Target, the AB hydrolase superfamily protein YvaM from Bacillales: MPMLDVDGNSLYYSVKGKGVPIVFIHPPVLTSVNFQYQMEELSEEFKVITFDIRGHGRSQYSRLPVTYPRIIEDIKHLLDHLKIKKAIICGYSTGGSIVLEYLLSCADRALGGIVIGGMSEVRDKYLKQKISLGISLAKKDAVPILALSISWSNSNTEKLFNKMFNEALKGDARNIEQYYHYSLHYNCTHQLEKINLPILLIYGKKDKPLYYYANLLHEKLPCTELKFIDHAKHQIPTKAANPLNESIKNFIHSQTV

Starting design, an 83-residue minibinder: MTRRQREAQRAFNEFLPLLEKALEEYKGNPNYTKEDIKAMRLFTFINFLQGKGLFGAGPEYQDLIDEQEEELRELFAEVLDTY

The two are predicted to dock like this:
Amino acid sequence: MPMLDVDGNSLYYSVKGKGVPIVFIHPPVLTSVNFQYQMEELSEEFKVITFDIRGHGRSQYSRLPVTYPRIIEDIKHLLDHLKIKKAIICGYSTGGSIVLEYLLSCADRALGGIVIGGMSEVRDKYLKQKISLGISLAKKDAVPILALSISWSNSNTEKLFNKMFNEALKGDARNIEQYYHYSLHYNCTHQLEKINLPILLIYGKKDKPLYYYANLLHEKLPCTELKFIDHAKHQIPTKAANPLNESIKNFIHSQTV
Amino acid sequence: MTRRQREAQRAFNEFLPLLEKALEEYKGNPNYTKEDIKAMRLFTFINFLQGKGLFGAGPEYQDLIDEQEEELRELFAEVLDTY
């Protein structure tokens, strides 16, 4: 199992394929298993990199708080280990906020970004409630409930559900709480105009609570492409994998050709 | 109920036994209050609304809907396109 030591913290990662490197960032509770369909299809053309964030899946829990700066440092160590100077950074849901922060703080280590159902801030009642409940349950060490609920909503087959659930169950409640907490309070909206790298924004056409965030990002980011996937809701990497993967291919080809 | 609502209800009914089995570990445990159990159900319900709405759930989920009605009606209307 590929493991990287980052200052005494064991980090699980996976790499498949050759070509333009793409790093995938999962949200709280989930793991790199969420990107299984991206790993399978996109690795035919690209170097696909996934990892488990500290305290998630097969990565060791972190004694230090899980924050966006720390996740970004882990990504940079992973890229250094792989001898990669720059990559496309792709994030799902709150992982999309980490893409934005990465592009603000580490632009010299990025080719561009992909934000899947993501946000620069958490403002609406729906997301606030979801994340606040995640914090509350993590504080109560209710990882089985978190893992069950999120794995079921993100899986499209029983086989994938069992795999996602079993890996999510390994999560460290304190590190999950820290990731949720940071995500709830993160806001880079006033800095979006500083991001000059190209960003693909992807949302499900039926994920209407996220429209505010999609339009906000599209308005403020200097170099963006906004796509809505027909018939898709929030769980795009698994439940709308084919149109997602096609959009990613088209975006990267348009940037590197 | 619309076709989308019926599909969401069927999917939730397949999931519900798994959730209730998992909740048994917390029910009756003195470290977890009734409010903790409600939070677990609400978290699950919200995650399901991102996929499909929840209609005709058992009494404990209907009470949760009633307690959170304004917020859930906003999510419900947006998710289902049918009201």
């Amino acid at each position: 199992m590929p493991m990287l030591d980052v200052d005494g913290n064991s980090l699980y990662y996976s790499v498949k394929g050759k070509g333009v490197p793409i790093v995938f960032i999962h949200p709280p509770v989930l793991t790199s298993v969420n990107f299984q369909y991206q790993m399978e299809e996109l690795s035919e053309e690209f170097k696909v990199i996934t990892f488990d964030i500290r305290g998630h899946g097969r990565s060791q829990y972190s004694r230090l708080p899980v924050t966006y700066p720390r996740i970004i440092e882990d990504i940079k160590h992973l890229l250094d280990h792989l001898k990669i100077k720059k990559a496309i950074i792709c994030g799902y849901s709150t992982g999309g906020s980490i893409v934005l922060e990465y592009l603000l703080s580490c632009a010299d280590r990025a080719l561009g970004g992909i934000v899947i159902g993501g946000m620069s801030e958490v403002r609406d009642k729906y997301l606030k409630q979801k994340i606040s409940l995640g914090i509350s349950l993590a504080k109560k060490d209710a990882v089985p409930i978190l893992a069950l609920s999120i794995s079921w909503s993100n899986s499209n087959t029983e086989k994938l559900f069992n795999k996602m659930f079993n890996e999510a169950l390994k999560g460290d409640a304190r590190n999950i709480e820290q990731y949720y907490h940071y995500s709830l309070h993160y806001n880079c909206t006033h800095q979006l105009e500083k991001i000059n790298l190209p960003i693909l924004l992807i949302y499900g056409k039926k994920d209407k609570p996220l429209y505010y965030y999609a339009n906000l990002l599209h308005e403020k980011l200097p170099c963006t492409e906004l796509k809505f996937i027909d018939h898709a809701k929030h769980q795009i990497p698994t439940k709308a994998a084919n149109p997602l993967n096609e959009s990613i291919k088209n975006f990267i080809h348009s940037q590197t050709v | 109920m619309t076709r989308r609502q019926r599909e969401a209800q069927r999917a939730f009914n397949e999931f519900l036994p798994l959730l209730e089995k998992a909740l048994e570990e917390y029910k009756g445990n003195p470290n977890y209050t009734k409010e903790d159990i409600k939070a677990m159900r609400l978290f699950t319900f919200i995650n399901f609304l991102q996929g499909k709405g929840l209609f005709g759930a058992g009494p404990e989920y209907q009470d949760l809907i009633d307690e959170q009605e304004e917020e859930l009606r906003e999510l419900f209307a947006e998710v289902l396109d049918t009201y």

The site is mostly helical, with a hydrophobic patch formed by target Leu133, Leu137, Ile145, Leu146 and Ile150. Binder helix 2 lays Met40, Leu42 and Phe43 against this patch, while Phe15 and Leu18 of helix 1 meet target Trp152. Toward the edges, binder Tyr32 and Asp36 engage target Lys140, and binder Gln50 reaches target Lys130 and His234.

All structures and outcomes here are computed, and none is measured. Each design is compared with its parent, the best sequence up to that point, and every substitution is in the binder.

The first design carries Gln50Tyr, and predicted affinity for the target is essentially unchanged. The glutamine, on helix 2, hydrogen bonds to target Lys130 and rests against His234. Tyrosine hydrogen bonds to target His234 instead and also touches Leu210, apparently an even trade. The starting design remains the parent.

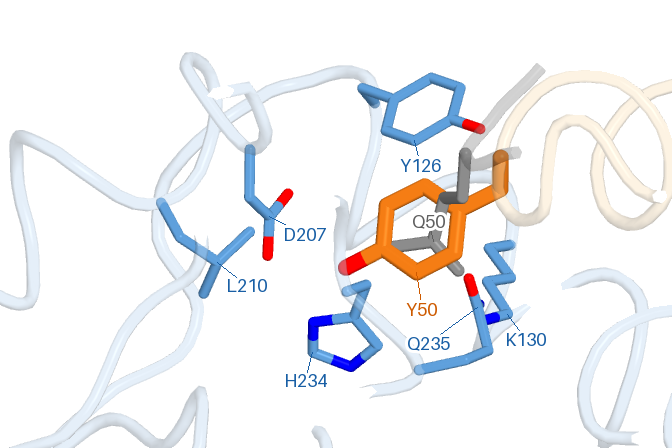
Gln50Tyr, with the old side chain in gray, the new one in orange, and target residues including Lys130, Leu210 and His234 in blue. The close-ups each come from a single predicted structure, whose polar contacts are dashed; a bond that most other predictions lack is treated as absent in the text.

With Met40Val, modelled binding is far worse than the parent's. Methionine extends from helix 2 to target Leu137 and Ile145, whereas the valine variant cannot be placed reliably on the target. A short, β-branched side chain probably fails to span that distance, and it is also less comfortable in a helix. Met40 stays.

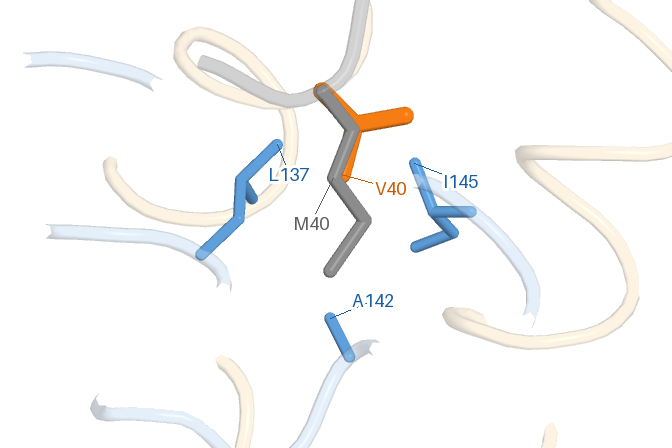
Met40Val beside target Leu137, Ala142 and Ile145.

Thr44Leu leaves the design in the same predicted affinity class. Threonine, on helix 2, hydrogen bonds to target Ser149. Leucine gives up that bond and lies against target Ile145, Leu148 and Ser149; the binder shifts, and its Ile46 loses touch with target Gln129. The added nonpolar contact may just offset these losses, and the substitution is not kept.

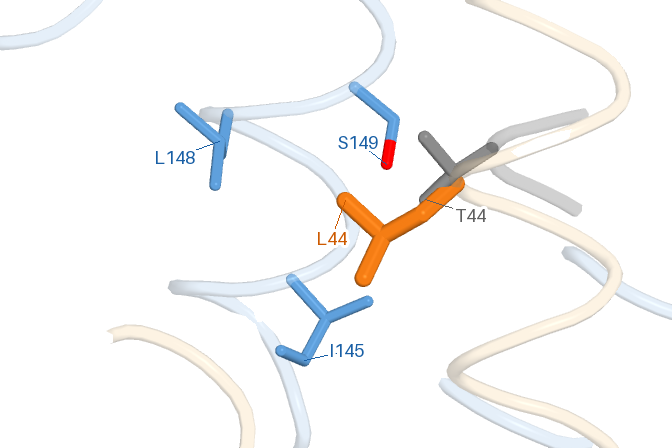
Thr44Leu with target Ile145, Leu148 and Ser149.

After Phe43Ser, predicted affinity is greatly reduced. The parent's phenylalanine sits in the middle of the hydrophobic patch, among target Leu133, Gly134, Leu137, Leu146, Ser149 and Ile150. With serine, no dependable bound arrangement emerges. The likely cause is that a small hydroxyl side chain leaves this nonpolar space unfilled, and the parent keeps Phe43.

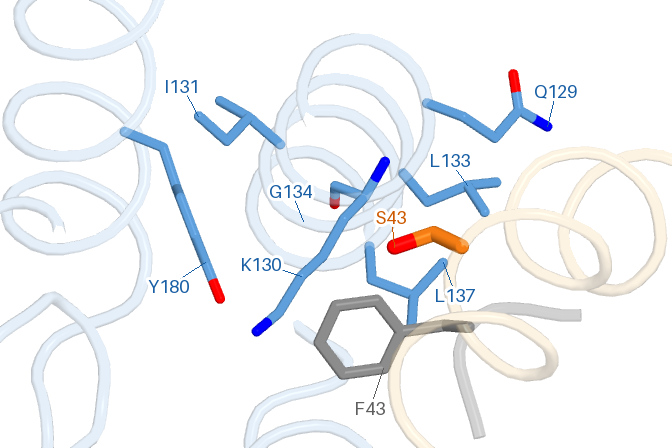
Phe43Ser, with the variant laid onto the parent's pose, near target Leu133, Gly134, Leu137 and Tyr180.

Computed binding with Phe43Glu is far worse than that of the parent. The ring's contacts with the target leucines again give way to an uncertain placement. Glutamate is longer than serine, but burying a carboxylate among aliphatic side chains carries a high desolvation cost. The two results suggest that this position needs both bulk and hydrophobicity, so Phe43 is retained.

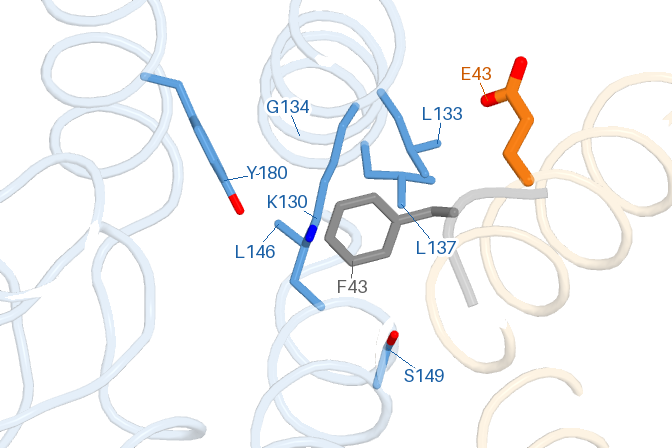
Phe43Glu among target residues including Leu133, Leu137, Leu146 and Ser149.

Tyr32Trp puts the design in a lower predicted affinity class. From the loop between binder helices 1 and 2, tyrosine leans on target Lys140 and hydrogen bonds to its backbone. The tryptophan variant has no trustworthy pose from which to read contacts. Indole is larger and lacks the phenolic hydroxyl, so it plausibly cannot reproduce that geometry. Tyr32 stays.

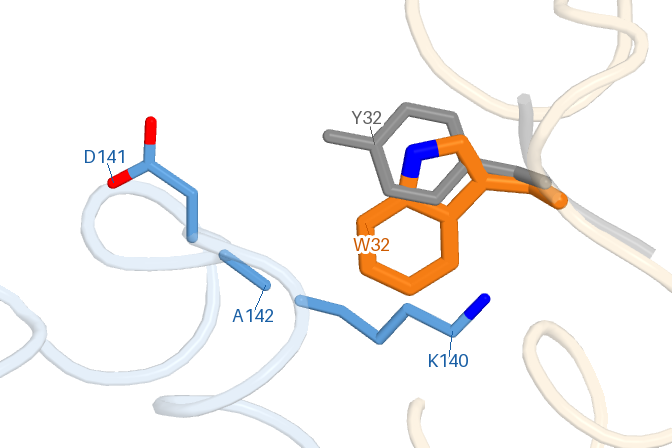
Tyr32Trp next to target Lys140, Asp141 and Ala142.

Predicted affinity after Gln50Glu is improved. The glutamine's hydrogen bond to target Lys130 becomes a salt bridge, and the glutamate also hydrogen bonds to target Tyr126. The pose shifts: binder Leu18 reaches target Leu148 and the backbone of binder Gly51 bonds to target Lys239, while binder Ile46 leaves target Gln129. Charge pairing is a reasonable explanation, though the repositioning may also contribute. This design becomes the parent.

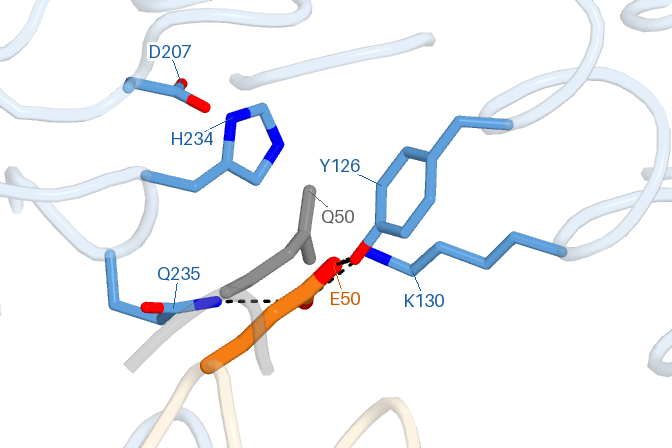
Gln50Glu with target Tyr126, Lys130, Asp207, His234 and Gln235.

With Leu54Tyr, modelled binding is on par with the parent's. This loop leucine only grazes target Trp152, and tyrosine finds no consistent partner. A hydrogen bond appears between the backbone of binder Lys52 and target Lys233, without evident benefit. The side chain at position 54 seems to contribute little, and leucine is retained.

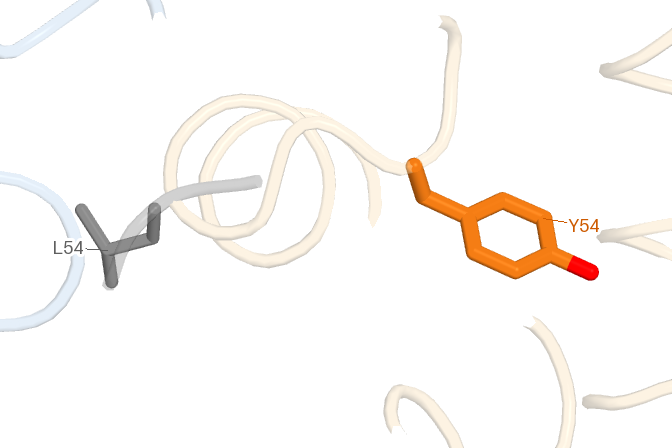
Leu54Tyr, with the parent laid onto the new pose and no target residue close enough to be drawn.

The predicted affinity class for Thr44Val is unaltered. Valine has nearly the shape of threonine but no hydroxyl, so the hydrogen bond to target Ser149 goes, leaving only glancing contact with Ile145 and Ser149. Together with the leucine result, this implies that the bond is worth little on balance. The parent keeps Thr44.

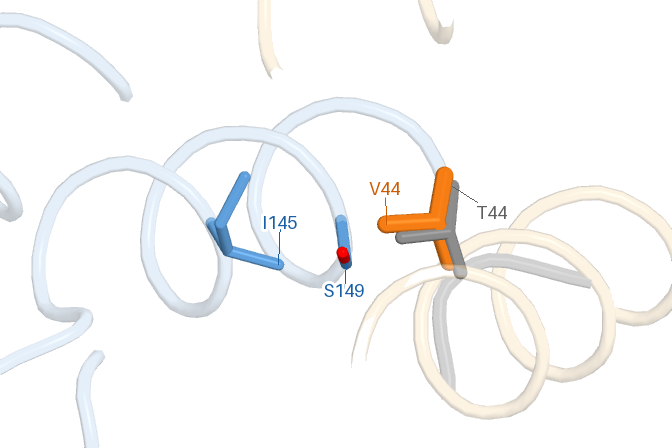
Thr44Val facing target Ile145 and Ser149.

After Lys52Gln, computed affinity for the target is improved. The lysine, near the end of helix 2, holds a positive charge close to target Lys233. Glutamine is neutral, and its backbone hydrogen bonds to that same residue; elsewhere, binder Glu14 comes against target Trp152. Relief of repulsion is the likelier cause, since a similar backbone bond accompanies Leu54Tyr without a gain. The new parent carries Gln50Glu + Lys52Gln.

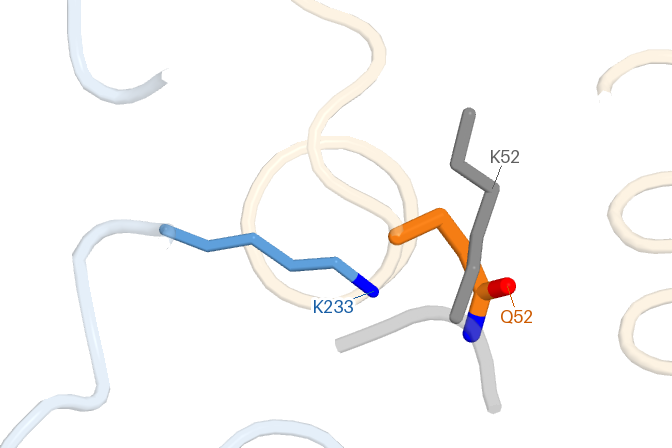
Lys52Gln beside target Lys233.

Binding with Gly51Ser is predicted to be better than the parent's. The glycine, on helix 2, makes backbone hydrogen bonds to target Lys233 and Lys239, whereas serine sits against target Ser153. Several other interactions go: binder Thr44 loses its hydrogen bond to target Ser149, binder Asn47 its packing there, and binder Gln52 its backbone bond to target Lys233. Binder Glu50 also ends up near the like charge of target Asp207.

The contacts alone do not readily explain the gain. Serine may fill a small gap, or steady the helix relative to flexible glycine. It is carried forward into the parent.

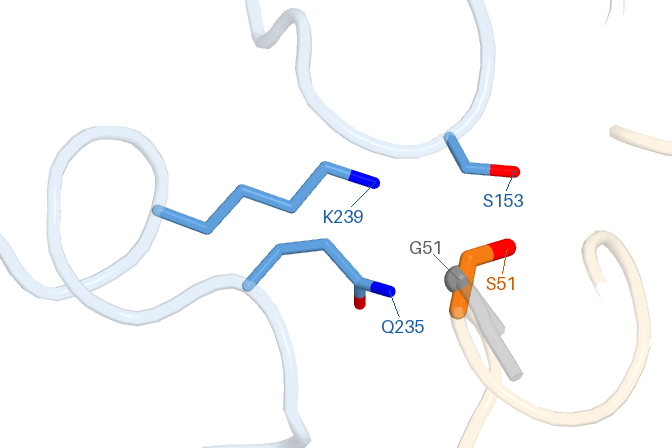
Gly51Ser with target Ser153, Gln235 and Lys239.

Predicted affinity after Glu50Thr is reduced. In this parent, glutamate forms a salt bridge with target Lys130, hydrogen bonds to Tyr126 and Gln235, and touches His234. Threonine only brushes target Lys130, Lys233 and Gln235. It removes the like charge beside target Asp207 but is probably too short to engage the polar partners, and it is not kept.

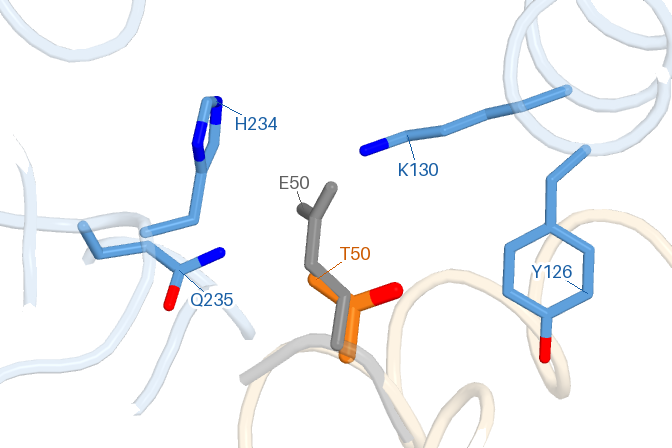
Glu50Thr near target Tyr126, Lys130, His234 and Gln235.

For Thr44Leu + Gln52Tyr, predicted affinity is compromised. Leucine extends the contact at position 44 from target Ser149 to Ile145 and Leu148, and binder Asn47 gains packing and a hydrogen bond with target Ser149. Tyrosine, like the glutamine before it, scarcely reaches target Lys233. These contacts do not account for the loss. Thr44Leu alone is neutral in the starting design, which casts some suspicion on the tyrosine, but the background differs. Neither substitution is kept.

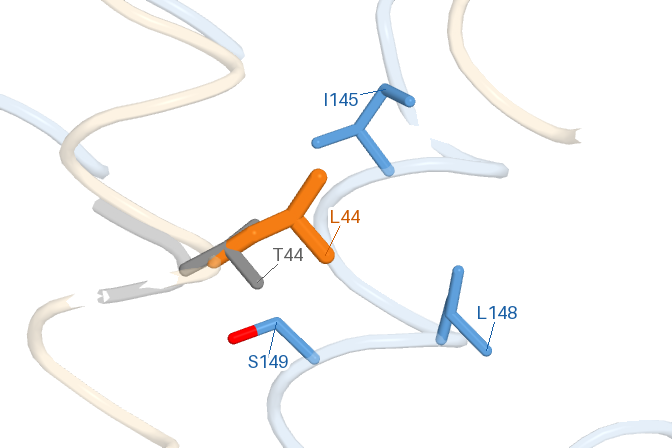
Thr44Leu, from the paired substitution, with target Ile145, Leu148 and Ser149.

With Gln52Arg, modelled binding is worse than that of the parent. Glutamine makes only marginal contact with target Lys233, while arginine brings a positive charge near target Lys239. Binder Thr44 regains its hydrogen bond to target Ser149, which does not make up the difference. As with the original lysine, a cation seems poorly suited to this lysine-bearing edge of the target. Gln52 stays.

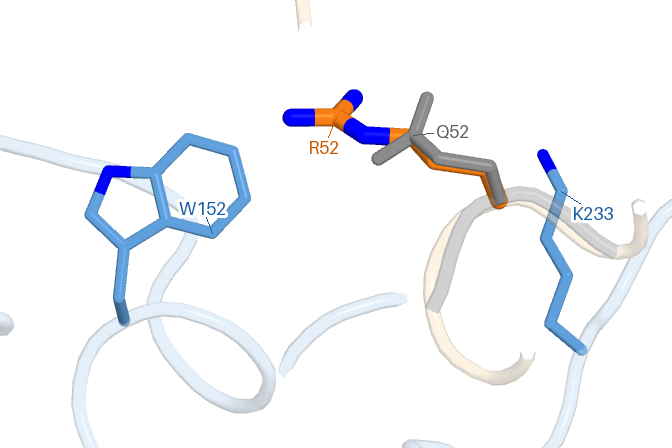
Gln52Arg with target Trp152 and Lys233.

Leu42Asp + Glu50Gln moves the design into a much higher predicted affinity class. Aspartate on helix 2 touches target Leu133, as the leucine does. Position 50 returns to glutamine, which hydrogen bonds to target Lys130 and stays against His234; it gives up the salt bridge and the bonds to target Tyr126 and Gln235, but also sheds the like charge near Asp207. Helix 1 gains contacts, with binder Phe15 meeting target Ser149, binder Leu18 meeting target Phe161 and binder Leu19 meeting target Leu148. Binder Thr44 no longer rests on target Ser149.

Neither substitution is tested alone in this parent, so the credit cannot be divided. Glutamate may have lost its earlier advantage once it came near target Asp207 in the Ser51 background, and aspartate may suit a site bordered by lysines. Both substitutions pass into the new parent.

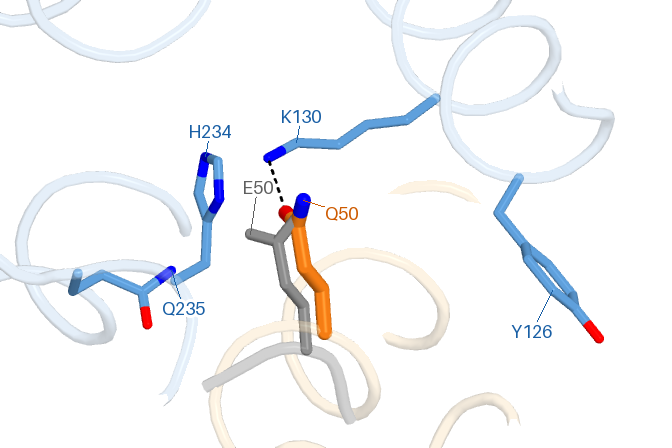
Glu50Gln with target Tyr126, Lys130, His234 and Gln235.

After Glu25Gln, computed affinity is about the same. The glutamate on helix 1 barely reaches target Pro144, and glutamine settles more fully against it. Neither the closer contact nor the loss of charge appears to matter much at this peripheral position, and the parent is unchanged.

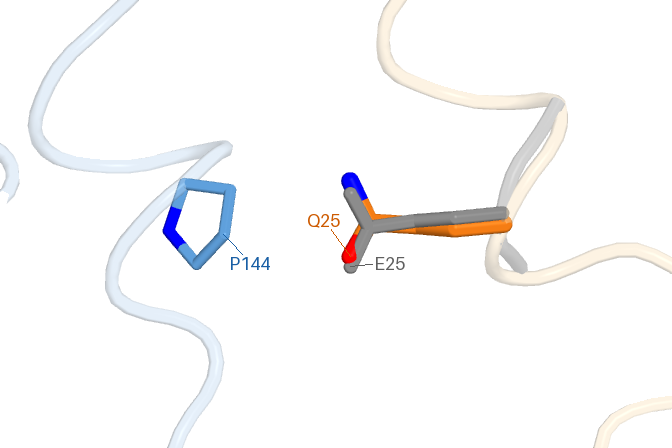
Glu25Gln beside target Pro144.

Binding with Leu19Phe + Phe43Met is expected to be worse than the parent's. On helix 1, the new phenylalanine spreads from target Leu148 to Ile145 and Ser149. Methionine at position 43 keeps target Lys130, Leu133, Leu137 and Leu146 but loses Gly134, Ser149 and Ile150. Around them, binder Phe15 leaves target Leu148, binder Leu18 moves from target Phe161 to Trp152, and binder Asn47 trades its bond to target Lys130 for contacts with Ser149 and Ser153.

Poorer filling of the hydrophobic patch would agree with the other position 43 variants, although the larger residue at position 19 could also disturb its neighbors. The pair is dropped.

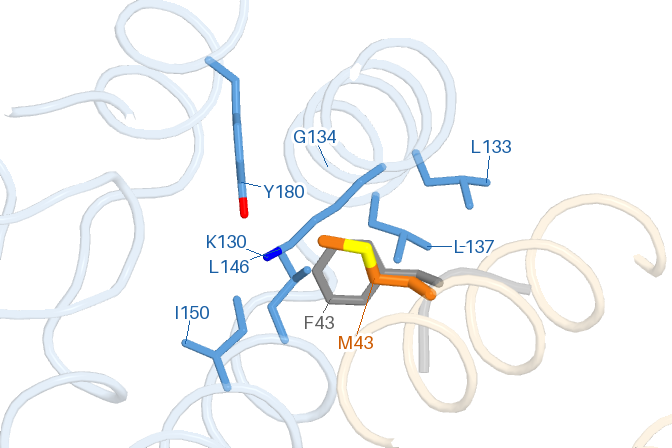
Phe43Met among target residues including Leu133, Gly134, Leu137, Leu146 and Ile150.

Phe15Met + Ser51Thr falls in a lower predicted affinity class than the parent. Phenylalanine on helix 1 spans target Leu148, Ser149 and Trp152, and methionine retains only Trp152. Threonine keeps the serine's contact with target Ser153 and adds Trp152. Reduced coverage at position 15 is a plausible cause, but a cost from β-branching at position 51 cannot be excluded. Neither is carried forward.

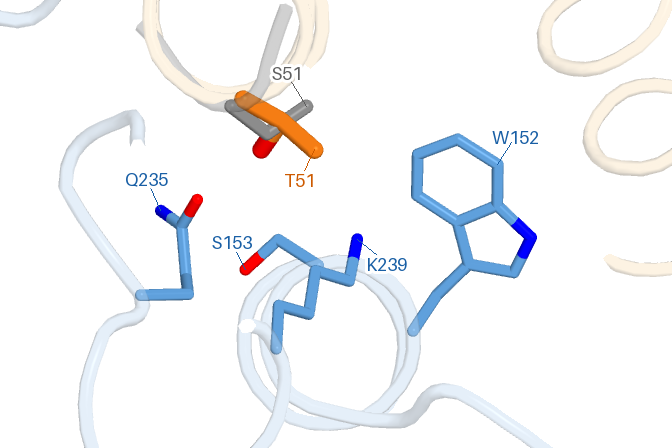
Ser51Thr with target Trp152, Ser153, Gln235 and Lys239.

The best design overall is the one produced by Leu42Asp + Glu50Gln: MTRRQREAQRAFNEFLPLLEKALEEYKGNPNYTKEDIKAMRDFTFINFLQSQGLFGAGPEYQDLIDEQEEELRELFAEVLDTY

It differs from the start by Leu42Asp + Gly51Ser + Lys52Gln, with position 50 back at glutamine. Its predicted binding is far better than that of the starting design, and its interface is modelled with confidence.

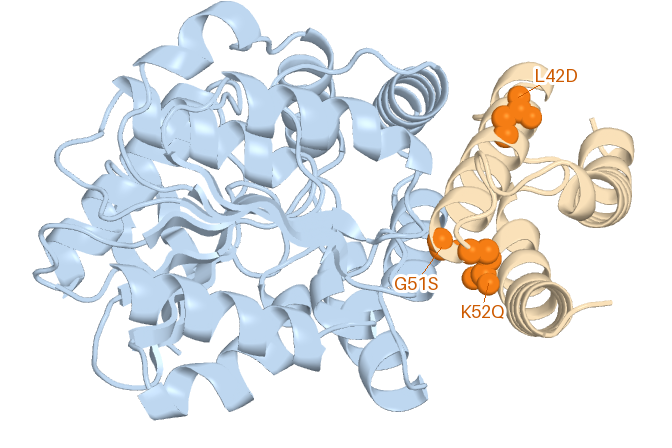
The whole final complex, with the target in pale blue, the binder in pale orange and the side chains that differ from the start as orange spheres.

Against this target, the predictions favor a hydrophobic center on binder helix 2: phenylalanine at position 43 to fill the patch around target Leu133, Leu137, Leu146 and Ile150, and a long nonpolar side chain such as methionine at position 40 to reach target Leu137 and Ile145. Binder Phe15 and Phe48 cover target Trp152, with binder Leu18 and Leu19 extending the nonpolar face, though none of these is varied alone. At one edge, binder Tyr32 is preferred to tryptophan against the backbone of target Lys140, beside the salt bridge from binder Asp36.

At the other edge, the predictions favor a side chain at position 50 that is long enough to hydrogen bond to target Lys130 or His234, with the choice between glutamine and glutamate apparently depending on the rest of the binder. They favor serine over glycine at position 51 and neutral glutamine at position 52. Aspartate at position 42 is supported only in company with Gln50, while positions 25, 44 and 54 are indifferent to the single substitutions tried. The things to avoid are a small or charged residue at position 43, a short branched one at 40 or 50, and a positive charge at 52 near target Lys233 and Lys239.